Nanobody mutations against ATP synthase subunit delta

Target, ATP synthase subunit delta from Flavobacteriales (possibly one domain of it): MRSRAAIRYSKAIFQIAEESNSLSNIKGDMDSIISAHESSEDFKKLINNTLINYSDKKEILSIVISKMNEKTNNLIDLLIANKRLSILYDIAHGFNDIYNQENNIARATVVTATPISDKIKNQVLKKIQTLSNKSVEIENIIDETIIGGFILRYENREYNASFSQRLNKLKTKLIQ

Starting nanobody: EVQLVESGGGLVQAGGSLRLSCVASGITNPLHVLAWYRQPPGNERDWVATIASSSTDYADSVKGRFTVSRDNAKNTLYLQMNSLEPEDTATYYCWDFNRNIWGQGTLVTVSS

The predicted pose of the binder on its target:
Amino acid sequence: MRSRAAIRYSKAIFQIAEESNSLSNIKGDMDSIISAHESSEDFKKLINNTLINYSDKKEILSIVISKMNEKTNNLIDLLIANKRLSILYDIAHGFNDIYNQENNIARATVVTATPISDKIKNQVLKKIQTLSNKSVEIENIIDETIIGGFILRYENREYNASFSQRLNKLKTKLIQ
Amino acid sequence: EVQLVESGGGLVQAGGSLRLSCVASGITNPLHVLAWYRQPPGNERDWVATIASSSTDYADSVKGRFTVSRDNAKNTLYLQMNSLEPEDTATYYCWDFNRNIWGQGTLVTVSS
């Protein structure tokens, strides 16, 4: 499968792409790298050839990737400098694996006092749709201390619709 | 604007140790990927080490002797250099991958 180094770079570049709102641009660059690598034996040989200097490798890659994003450019510069350009194909695939995983399945943890009902499932799915366009897999955790309702945990966010929370809010109003 | 400032360089005997620091200022977004490069006298700038999130990577010439680490609370990148050799003599630079910016460098001289 992919080397440990390729996985590390894929994760780092994906995080940077997320934070800079450039996921689609950088995904486009990764798709171009994959396409070139799969369609051209000469491109494969270029990537793996240690006798070709930095500037020539960079020039050819710039031709392959139309409107190369700055982050992709920095990745290529780093991989040439550390003599790991040969893993560029694996990095691009690793990036797309993460991208596809983020767009196909997201996990949501739903804490309920009893096994989750269809009504609560529908409420959770509708709530997640306001937060994300991902397909969602629900993991139900039973915690009888919440008494009723649910607590939704999704992507480091928590939405508390439990009976315990509603009681606490009522108590606060009555004390004021 | 983001600025990188290296420090900790100096003169050290072969076999000795130094710890370099790179302090980032003007940070508005996390520093995910940072690297150390070095430029030996009269030569081109060579890659030394990268830290990408929680993962580290090293040039073969320094593997086992150098350790890169970071302190996110202080926005500081470190390079611990052990078992120094005269070939390690260079100006050491830190580099921010995301912004493509360099520090001013810190000189390390290893005497035999």
């Amino acid at each position: 499968m992919r080397s440990r180094a390729a996985i590390r770079y894929s994760k780092a570049i994906f995080q940077i792409a997320e934070e800079s709102n450039s996921l689609s641009n950088i995904k486009g660059d990764m798709d171009s790298i994959i396409s070139a690598h799969e369609s051209s034996e000469d491109f494969k040989k270029l990537i793996n050839n240690t006798l070709i200097n930095y500037s020539d490798k960079k020039e050819i890659l710039s031709i392959v990737i139309s409107k190369m994003n700055e982050k992709t450019n920095n990745l290529i510069d780093l991989l040439i400098a550390n003599k790991r350009l040969s893993i560029l194909y694996d990095i691009a695939h690793g990036f797309n694996d993460i991208y596809n995983q983020e767009n196909n399945i997201a996990r949501a943890t739903v804490v309920t006092a009893t096994p989750i009902s269809d009504k609560i499932k529908n409420q959770v799915l509708k709530k997640i749709q306001t937060l994300s366009n991902k397909s969602v897999e629900i993991e139900n955790i039973i915690d009888e201390t919440i008494i009723g309702g649910f607590i939704l945990r999704y992507e480091n966010r928590e939405y508390n619709a439990s009976f315990s929370q509603r009681l606490n809010k009522l108590k606060t109003k009555l004390i004021q | 604007e983001v600025q990188l400032v290296e420090s900790g360089g100096g003169l050290v005997q072969a076999g000795g140790s130094l710890r370099l620091s790179c302090v980032a200022s003007g940070i508005t977004n996390p520093l995910h990927v940072l690297a150390w490069y070095r430029q030996p006298p009269g030569n081109e700038r060579d890659w030394v080490a990268t830290i990408a999130s929680s993962s580290t990577d090293y040039a073969d010439s320094v593997k086992g002797r150098f350790t890169v680490s970071r302190d996110n609370a202080k926005n500081t990148l470190y390079l611990q250099m052990n078992s120094l050799e005269p070939e390690d003599t260079a100006t050491y630079y830190c580099w921010d991958f995301n912004r493509n910016i360099w520090g001013q460098g810190t000189l390390v001289t290893v005497s035999s």

The target site is helical, with hydrophobic I13, I16, L75 and L78 alongside charged R8, E19, K71 and R84. The nanobody meets it with all three CDR loops and part of its framework. Numbering is sequential along each chain, with no antibody scheme.

All structures and binding outcomes here are computer predictions, not measurements. Each variant mutates the parent sequence, meaning the best nanobody so far.

1. Binder N98 in CDR3 rests against target I16 and hydrogen-bonds to K71. What does N98->D do?

Result: Predicted binding is about the same, and the parent sequence stays. Aspartate keeps the I16 contact and a backbone hydrogen bond to K71, but loses a second bond to K71 and sits near the like-charged target E19. Its similar shape may explain the tolerance.

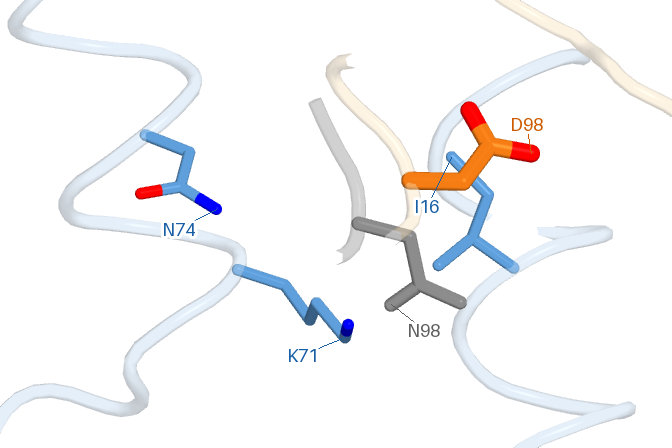
N98->D, with the old side chain gray, the new one orange, and target I16, K71 and N74 blue. Each close-up shows one of several predicted models, with close polar atoms joined by dashes; the description keeps to bonds found in a majority of the models.

2. Binder T50 in CDR2 only grazes target L78. How does T50->Y fare?

Result: The variant is predicted to bind far more weakly, with no reliable bound structure. The ring probably needs more room than this position offers.

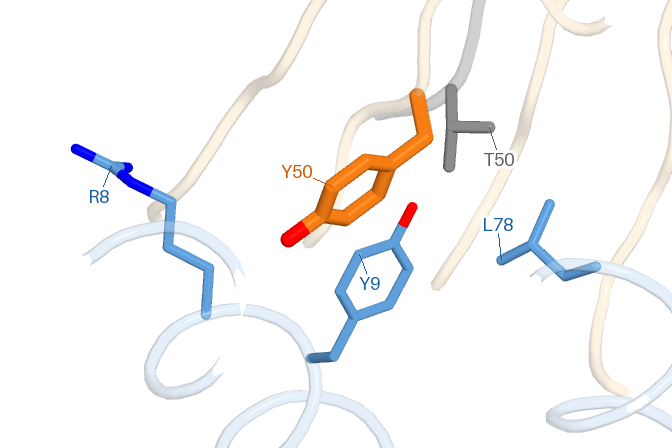
T50->Y with target R8, Y9 and L78.

3. Binder N29 in CDR1 has no lasting contact with the target. What follows from N29->G?

Result: Tighter binding is predicted, and G29 joins the parent sequence. Glycine makes no lasting contact either, so contacts do not explain the gain.

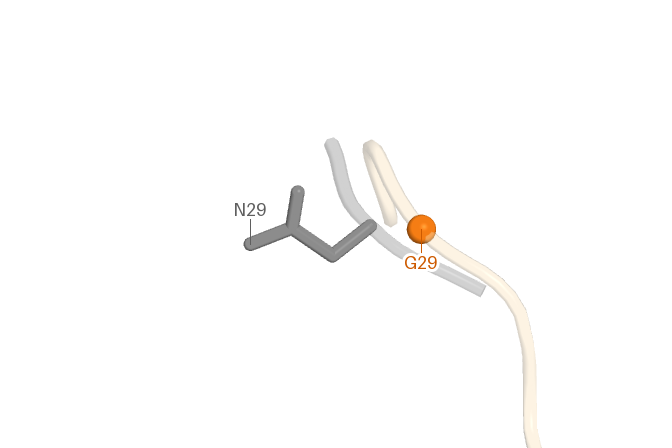
N29->G, with no target residue close enough to draw.

4. Binder F97 in CDR3 nestles among target I13, I16, N74 and L75, with a backbone hydrogen bond to N74. What happens with F97->E?

Result: This variant is predicted to bind far more weakly and cannot be placed with confidence. Burying a charge among mostly hydrophobic residues is the likely cost.

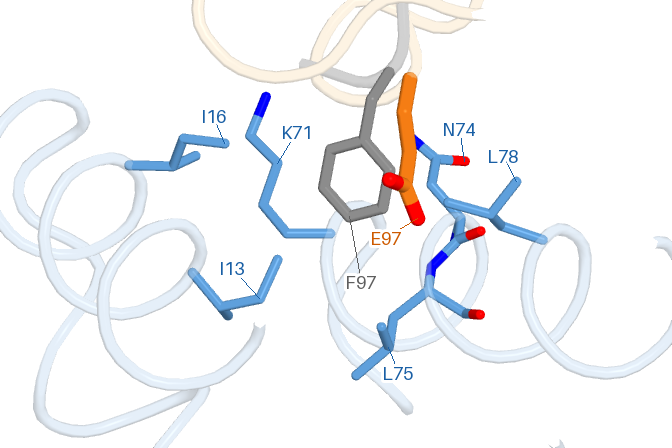
F97->E overlaid on the parent's pose, with target I13, I16, N74 and L75.

5. Binder N98 touches target I16 and hydrogen-bonds to K71. What is the effect of N98->I?

Result: Much weaker binding is predicted, and no dependable complex emerges. Unlike asparagine or aspartate, isoleucine is nonpolar and branches next to the backbone, which may distort the loop.

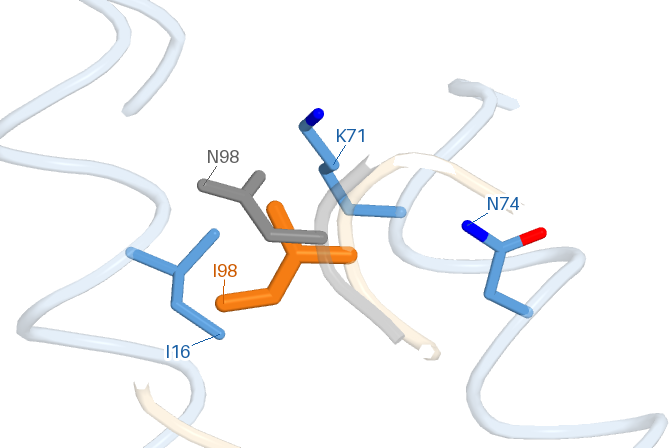
N98->I overlaid on the parent's pose, with target I16, K71 and N74.

6. At the same position, beside target I16 and K71, what does N98->Y do?

Result: It is predicted to bind far more weakly, and its placement is uncertain. Together, the substitutions suggest that position 98 needs a small, polar side chain.

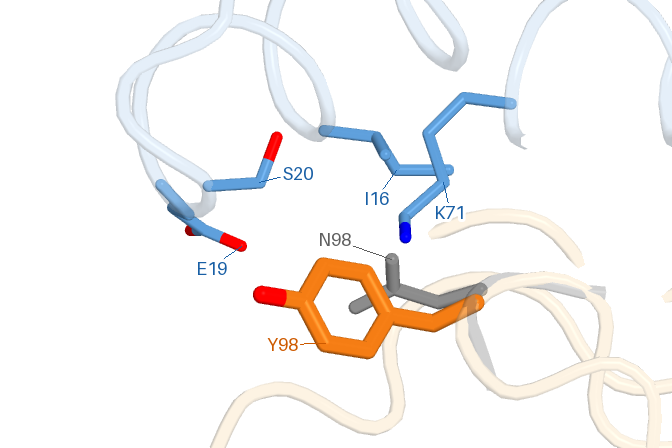
N98->Y with target I16, E19, S20 and K71.

7. Binder S53 and S54 in CDR2 make no consistent target contact. How do S53->L and S54->D fare together?

Result: The variant is predicted to bind far more tightly and becomes the parent sequence. L53 lies against target K11 and A12, while D54 touches target R8 and forms a salt bridge with it. Added packing and charge pairing may both help, though their shares are unknown.

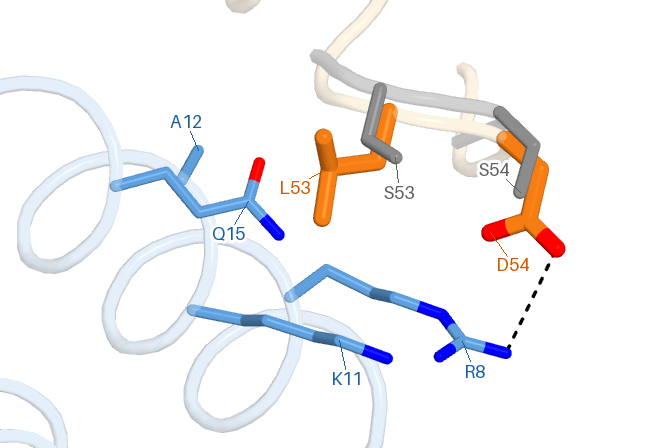
S53->L and S54->D with target R8, K11, A12 and Q15.

8. Binder H32 in CDR1 touches target I16 and hydrogen-bonds to Q15 and E19, while binder D54 pairs with target R8. What do H32->L and D54->G do?

Result: Predicted binding weakens. L32 touches Q15 and I16 without the hydrogen bonds, and G54 only brushes R8. Either polar loss could be responsible, despite a new backbone hydrogen bond between binder L53 and target R8.

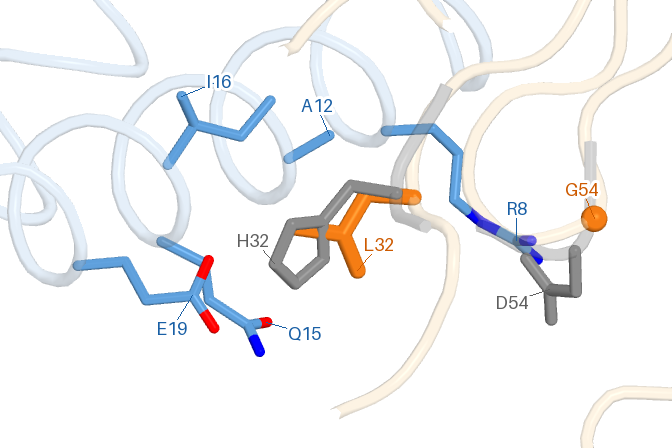
H32->L and D54->G with target R8, Q15, I16 and E19.

9. Binder L53 lies against target K11 and A12. What comes of L53->I?

Result: The variant is predicted to bind more weakly. Isoleucine keeps both contacts and also reaches target R8, so the contacts leave the loss unexplained.

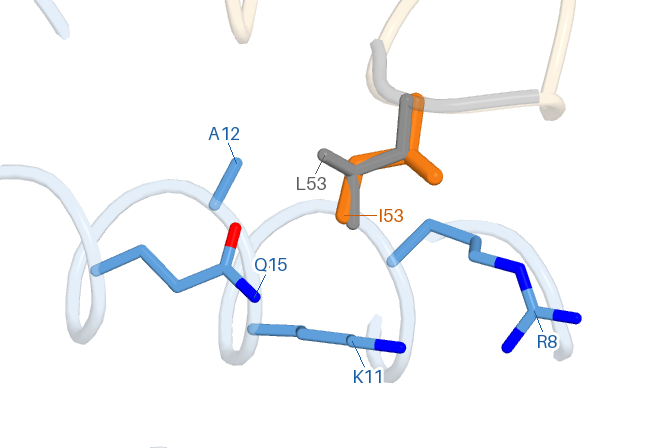
L53->I with target R8, K11, A12 and Q15.

10. In CDR2, binder D54 and D57 form salt bridges with target R8 and R84, respectively. What happens with D54->N plus D57->N?

Result: Far weaker binding is predicted. N54 loses steady contact, and N57 touches R84 without a salt bridge. Because asparagine is close to aspartate in shape, lost charge at one or both positions is the likely cause.

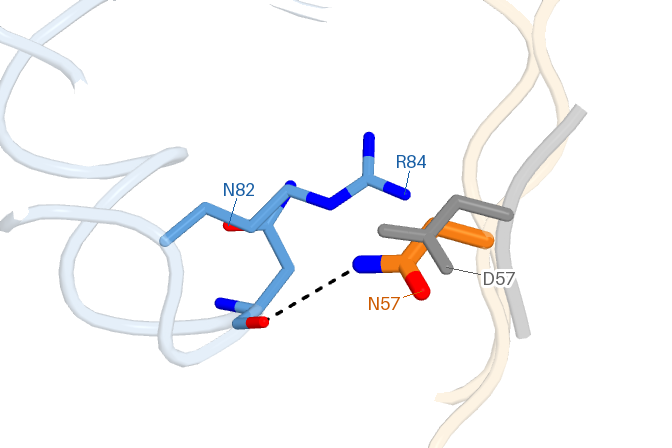
D57->N with target N82 and R84.

11. Binder L53 contacts target K11 and A12, and binder D54 pairs with target R8. How do L53->N and D54->A fare?

Result: This variant is predicted to bind more weakly. N53 merely skims target K11, A12 and Q15, and A54 has no stable contact. Reduced packing, the missing salt bridge or both may account for it.

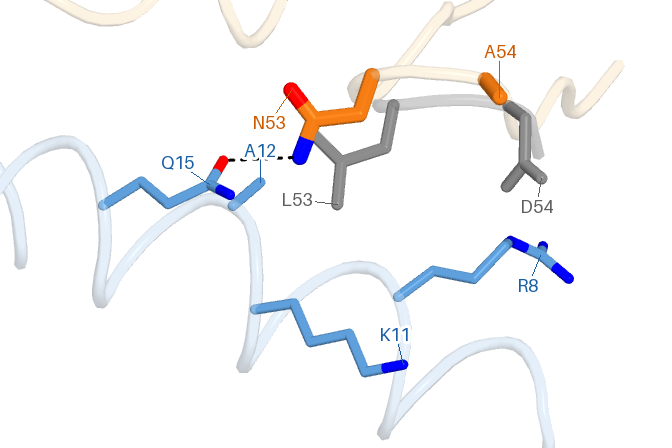
L53->N and D54->A with target R8, K11, A12 and Q15.

12. Binder F97 sits among target I13, I16, N74 and L75. What does F97->L do?

Result: Much tighter binding is predicted, and L97 enters the parent sequence. Leucine gives up I16 but keeps the other contacts and the backbone hydrogen bond to N74. Elsewhere, binder D54 gains a salt bridge with target R4. A smaller side chain that is still hydrophobic may let the whole nanobody seat better.

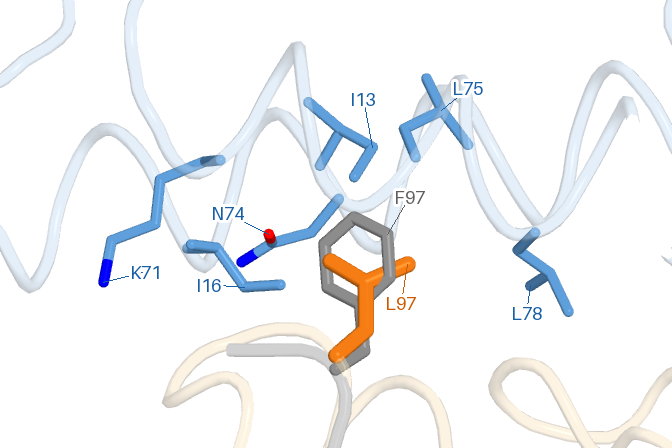
F97->L with target I13, I16, N74 and L75.

13. Binder W95 in CDR3 leans on target N74 and L78. What is the effect of W95->F?

Result: The variant is predicted to bind more weakly. F95 holds no steady contact, and binder L97 trades target I13 for L78. The smaller ring probably cannot span the gap that tryptophan fills.

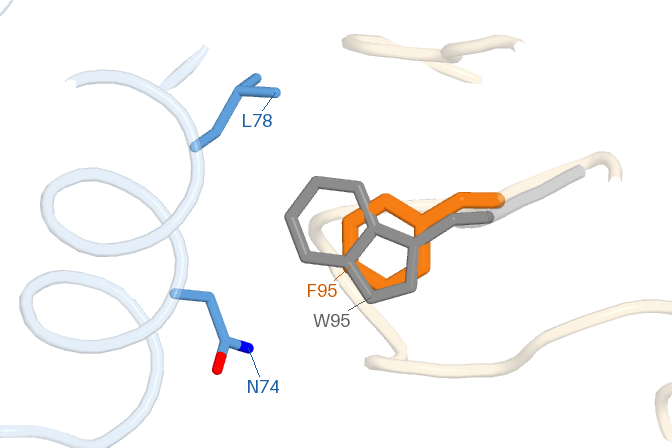
W95->F with target N74 and L78.

14. Binder P30 in CDR1 grazes target E19, and binder W95 contacts target N74 and L78. What follows from P30->N with W95->R?

Result: Predicted binding is far weaker. N30 hydrogen-bonds to E19 and R95 forms a salt bridge with target D77, but the tryptophan's packing is gone. Binder Y37 loses target A81, and binder L97 again trades target I13 for L78. The new polar bonds apparently cannot repay the disturbed packing.

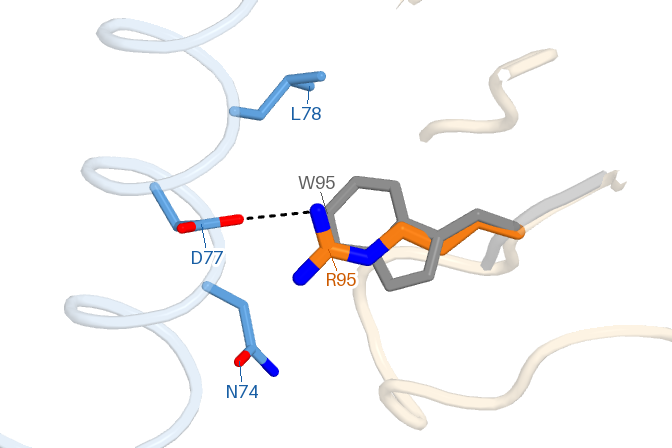
W95->R with target N74, D77 and L78.

15. Binder L53 now rests against target R8, K11 and A12. How does L53->R fare?

Result: It is predicted to bind more weakly. Arginine keeps those contacts and hydrogen-bonds to target Q15, but binder D54 loses its salt bridge with target R4. A positive charge probably suits this basic patch poorly.

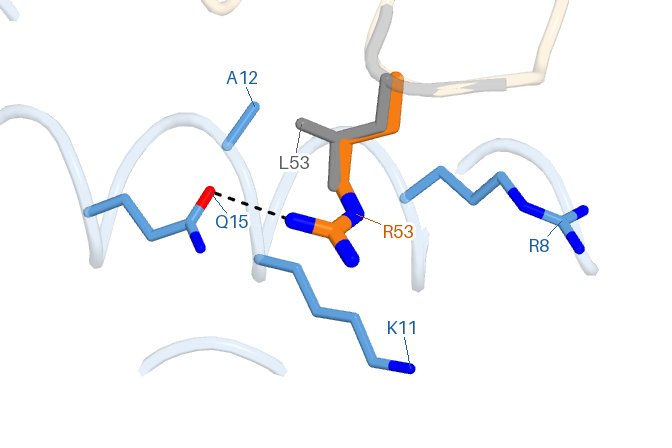
L53->R with target R8, K11, A12 and Q15.

16. Binder D57 pairs with target R84, and binder W95 touches target N74 and L78. What do D57->L and W95->I do?

Result: The variant is predicted to bind far more weakly, with no trustworthy bound arrangement. Removing the charge and the large ring may each contribute, but their effects cannot be separated.

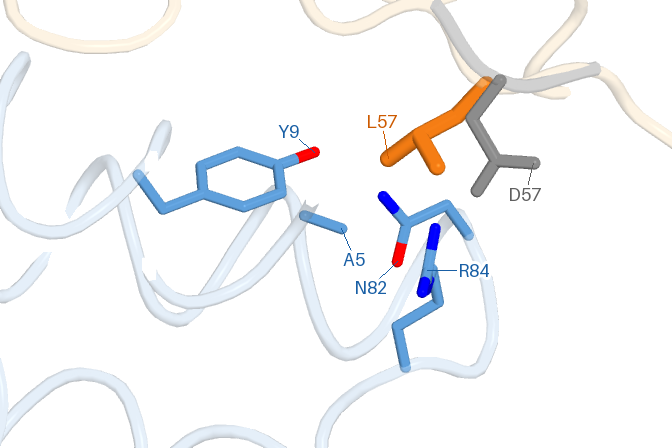
D57->L overlaid on the parent's pose, with target A5, Y9, N82 and R84.

17. Binder P30 lightly touches target E19. What does P30->N do alone?

Result: Predicted binding hardly changes, and the parent sequence is retained. N30 also only brushes E19, while binder L97 loses target I13. This points to W95->R as the main cause of the loss in variant 14.

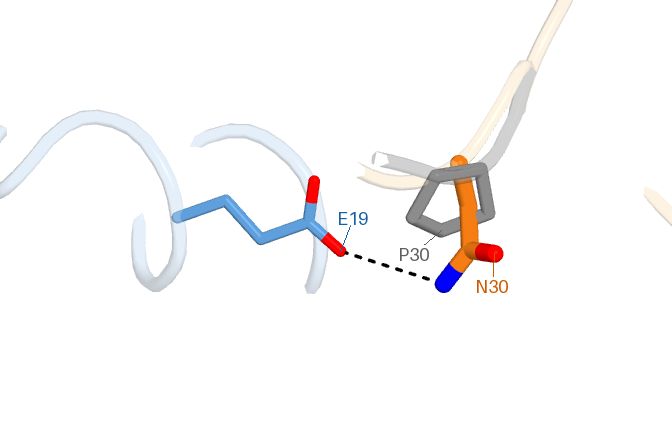
P30->N with target E19.

18. Binder H32 touches target Q15 and I16 and hydrogen-bonds to Q15 and E19. What happens with H32->W?

Result: The variant is predicted to bind about as tightly as the parent sequence, which stays. Tryptophan contacts target A12, Q15, I16 and E19, keeping the hydrogen bond to E19. Broader packing may offset the lost bond to Q15.

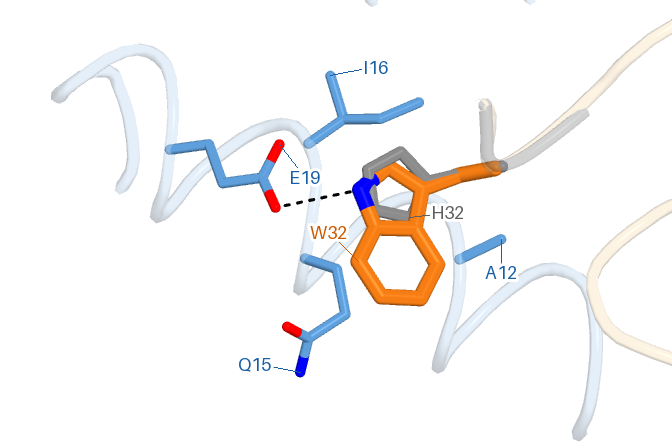
H32->W with target A12, Q15, I16 and E19.

The best design overall carries N29->G, S53->L, S54->D and F97->L, and is predicted to bind far more tightly than the starting nanobody, with a confidently modelled interface.

Final nanobody: EVQLVESGGGLVQAGGSLRLSCVASGITGPLHVLAWYRQPPGNERDWVATIALDSTDYADSVKGRFTVSRDNAKNTLYLQMNSLEPEDTATYYCWDLNRNIWGQGTLVTVSS

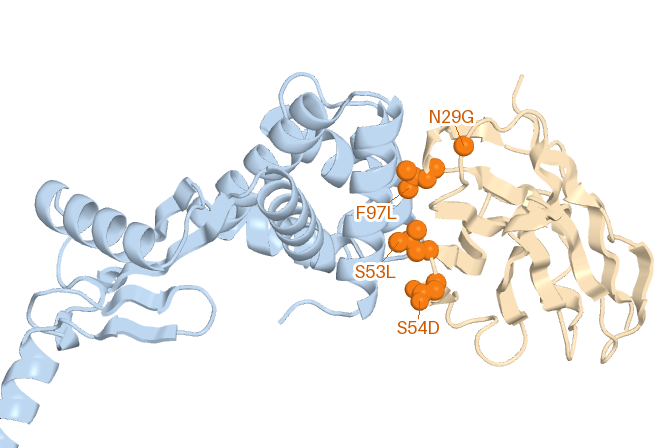
The final complex, with the target pale blue, the binder pale orange and side chains that differ from the start as orange spheres.

The predictions favor a binder that combines well-fitted hydrophobic packing with acidic partners for the target's arginines. In CDR3, that means leucine at 97 against target I13 and L75, tryptophan at 95 against target N74 and L78, and a small polar residue at 98 beside target K71. In CDR2, they favor leucine at 53 against target K11 and A12, with aspartate at 54 facing target R4 and R8 and at 57 facing target R84, although neither aspartate is tested alone.

In CDR1, glycine is preferred to asparagine at 29 for unclear reasons, and position 32 accepts histidine or tryptophan, both able to hydrogen-bond to target E19. Framework Y37 and W47 add packing around target A81 but are never varied.

The predictions disfavor bulky tyrosine at binder position 50, isoleucine or tyrosine at 98, negative charge at 97, isoleucine or arginine at 53, a smaller ring or arginine at 95, and neutralizing the aspartates at 54 and 57 together.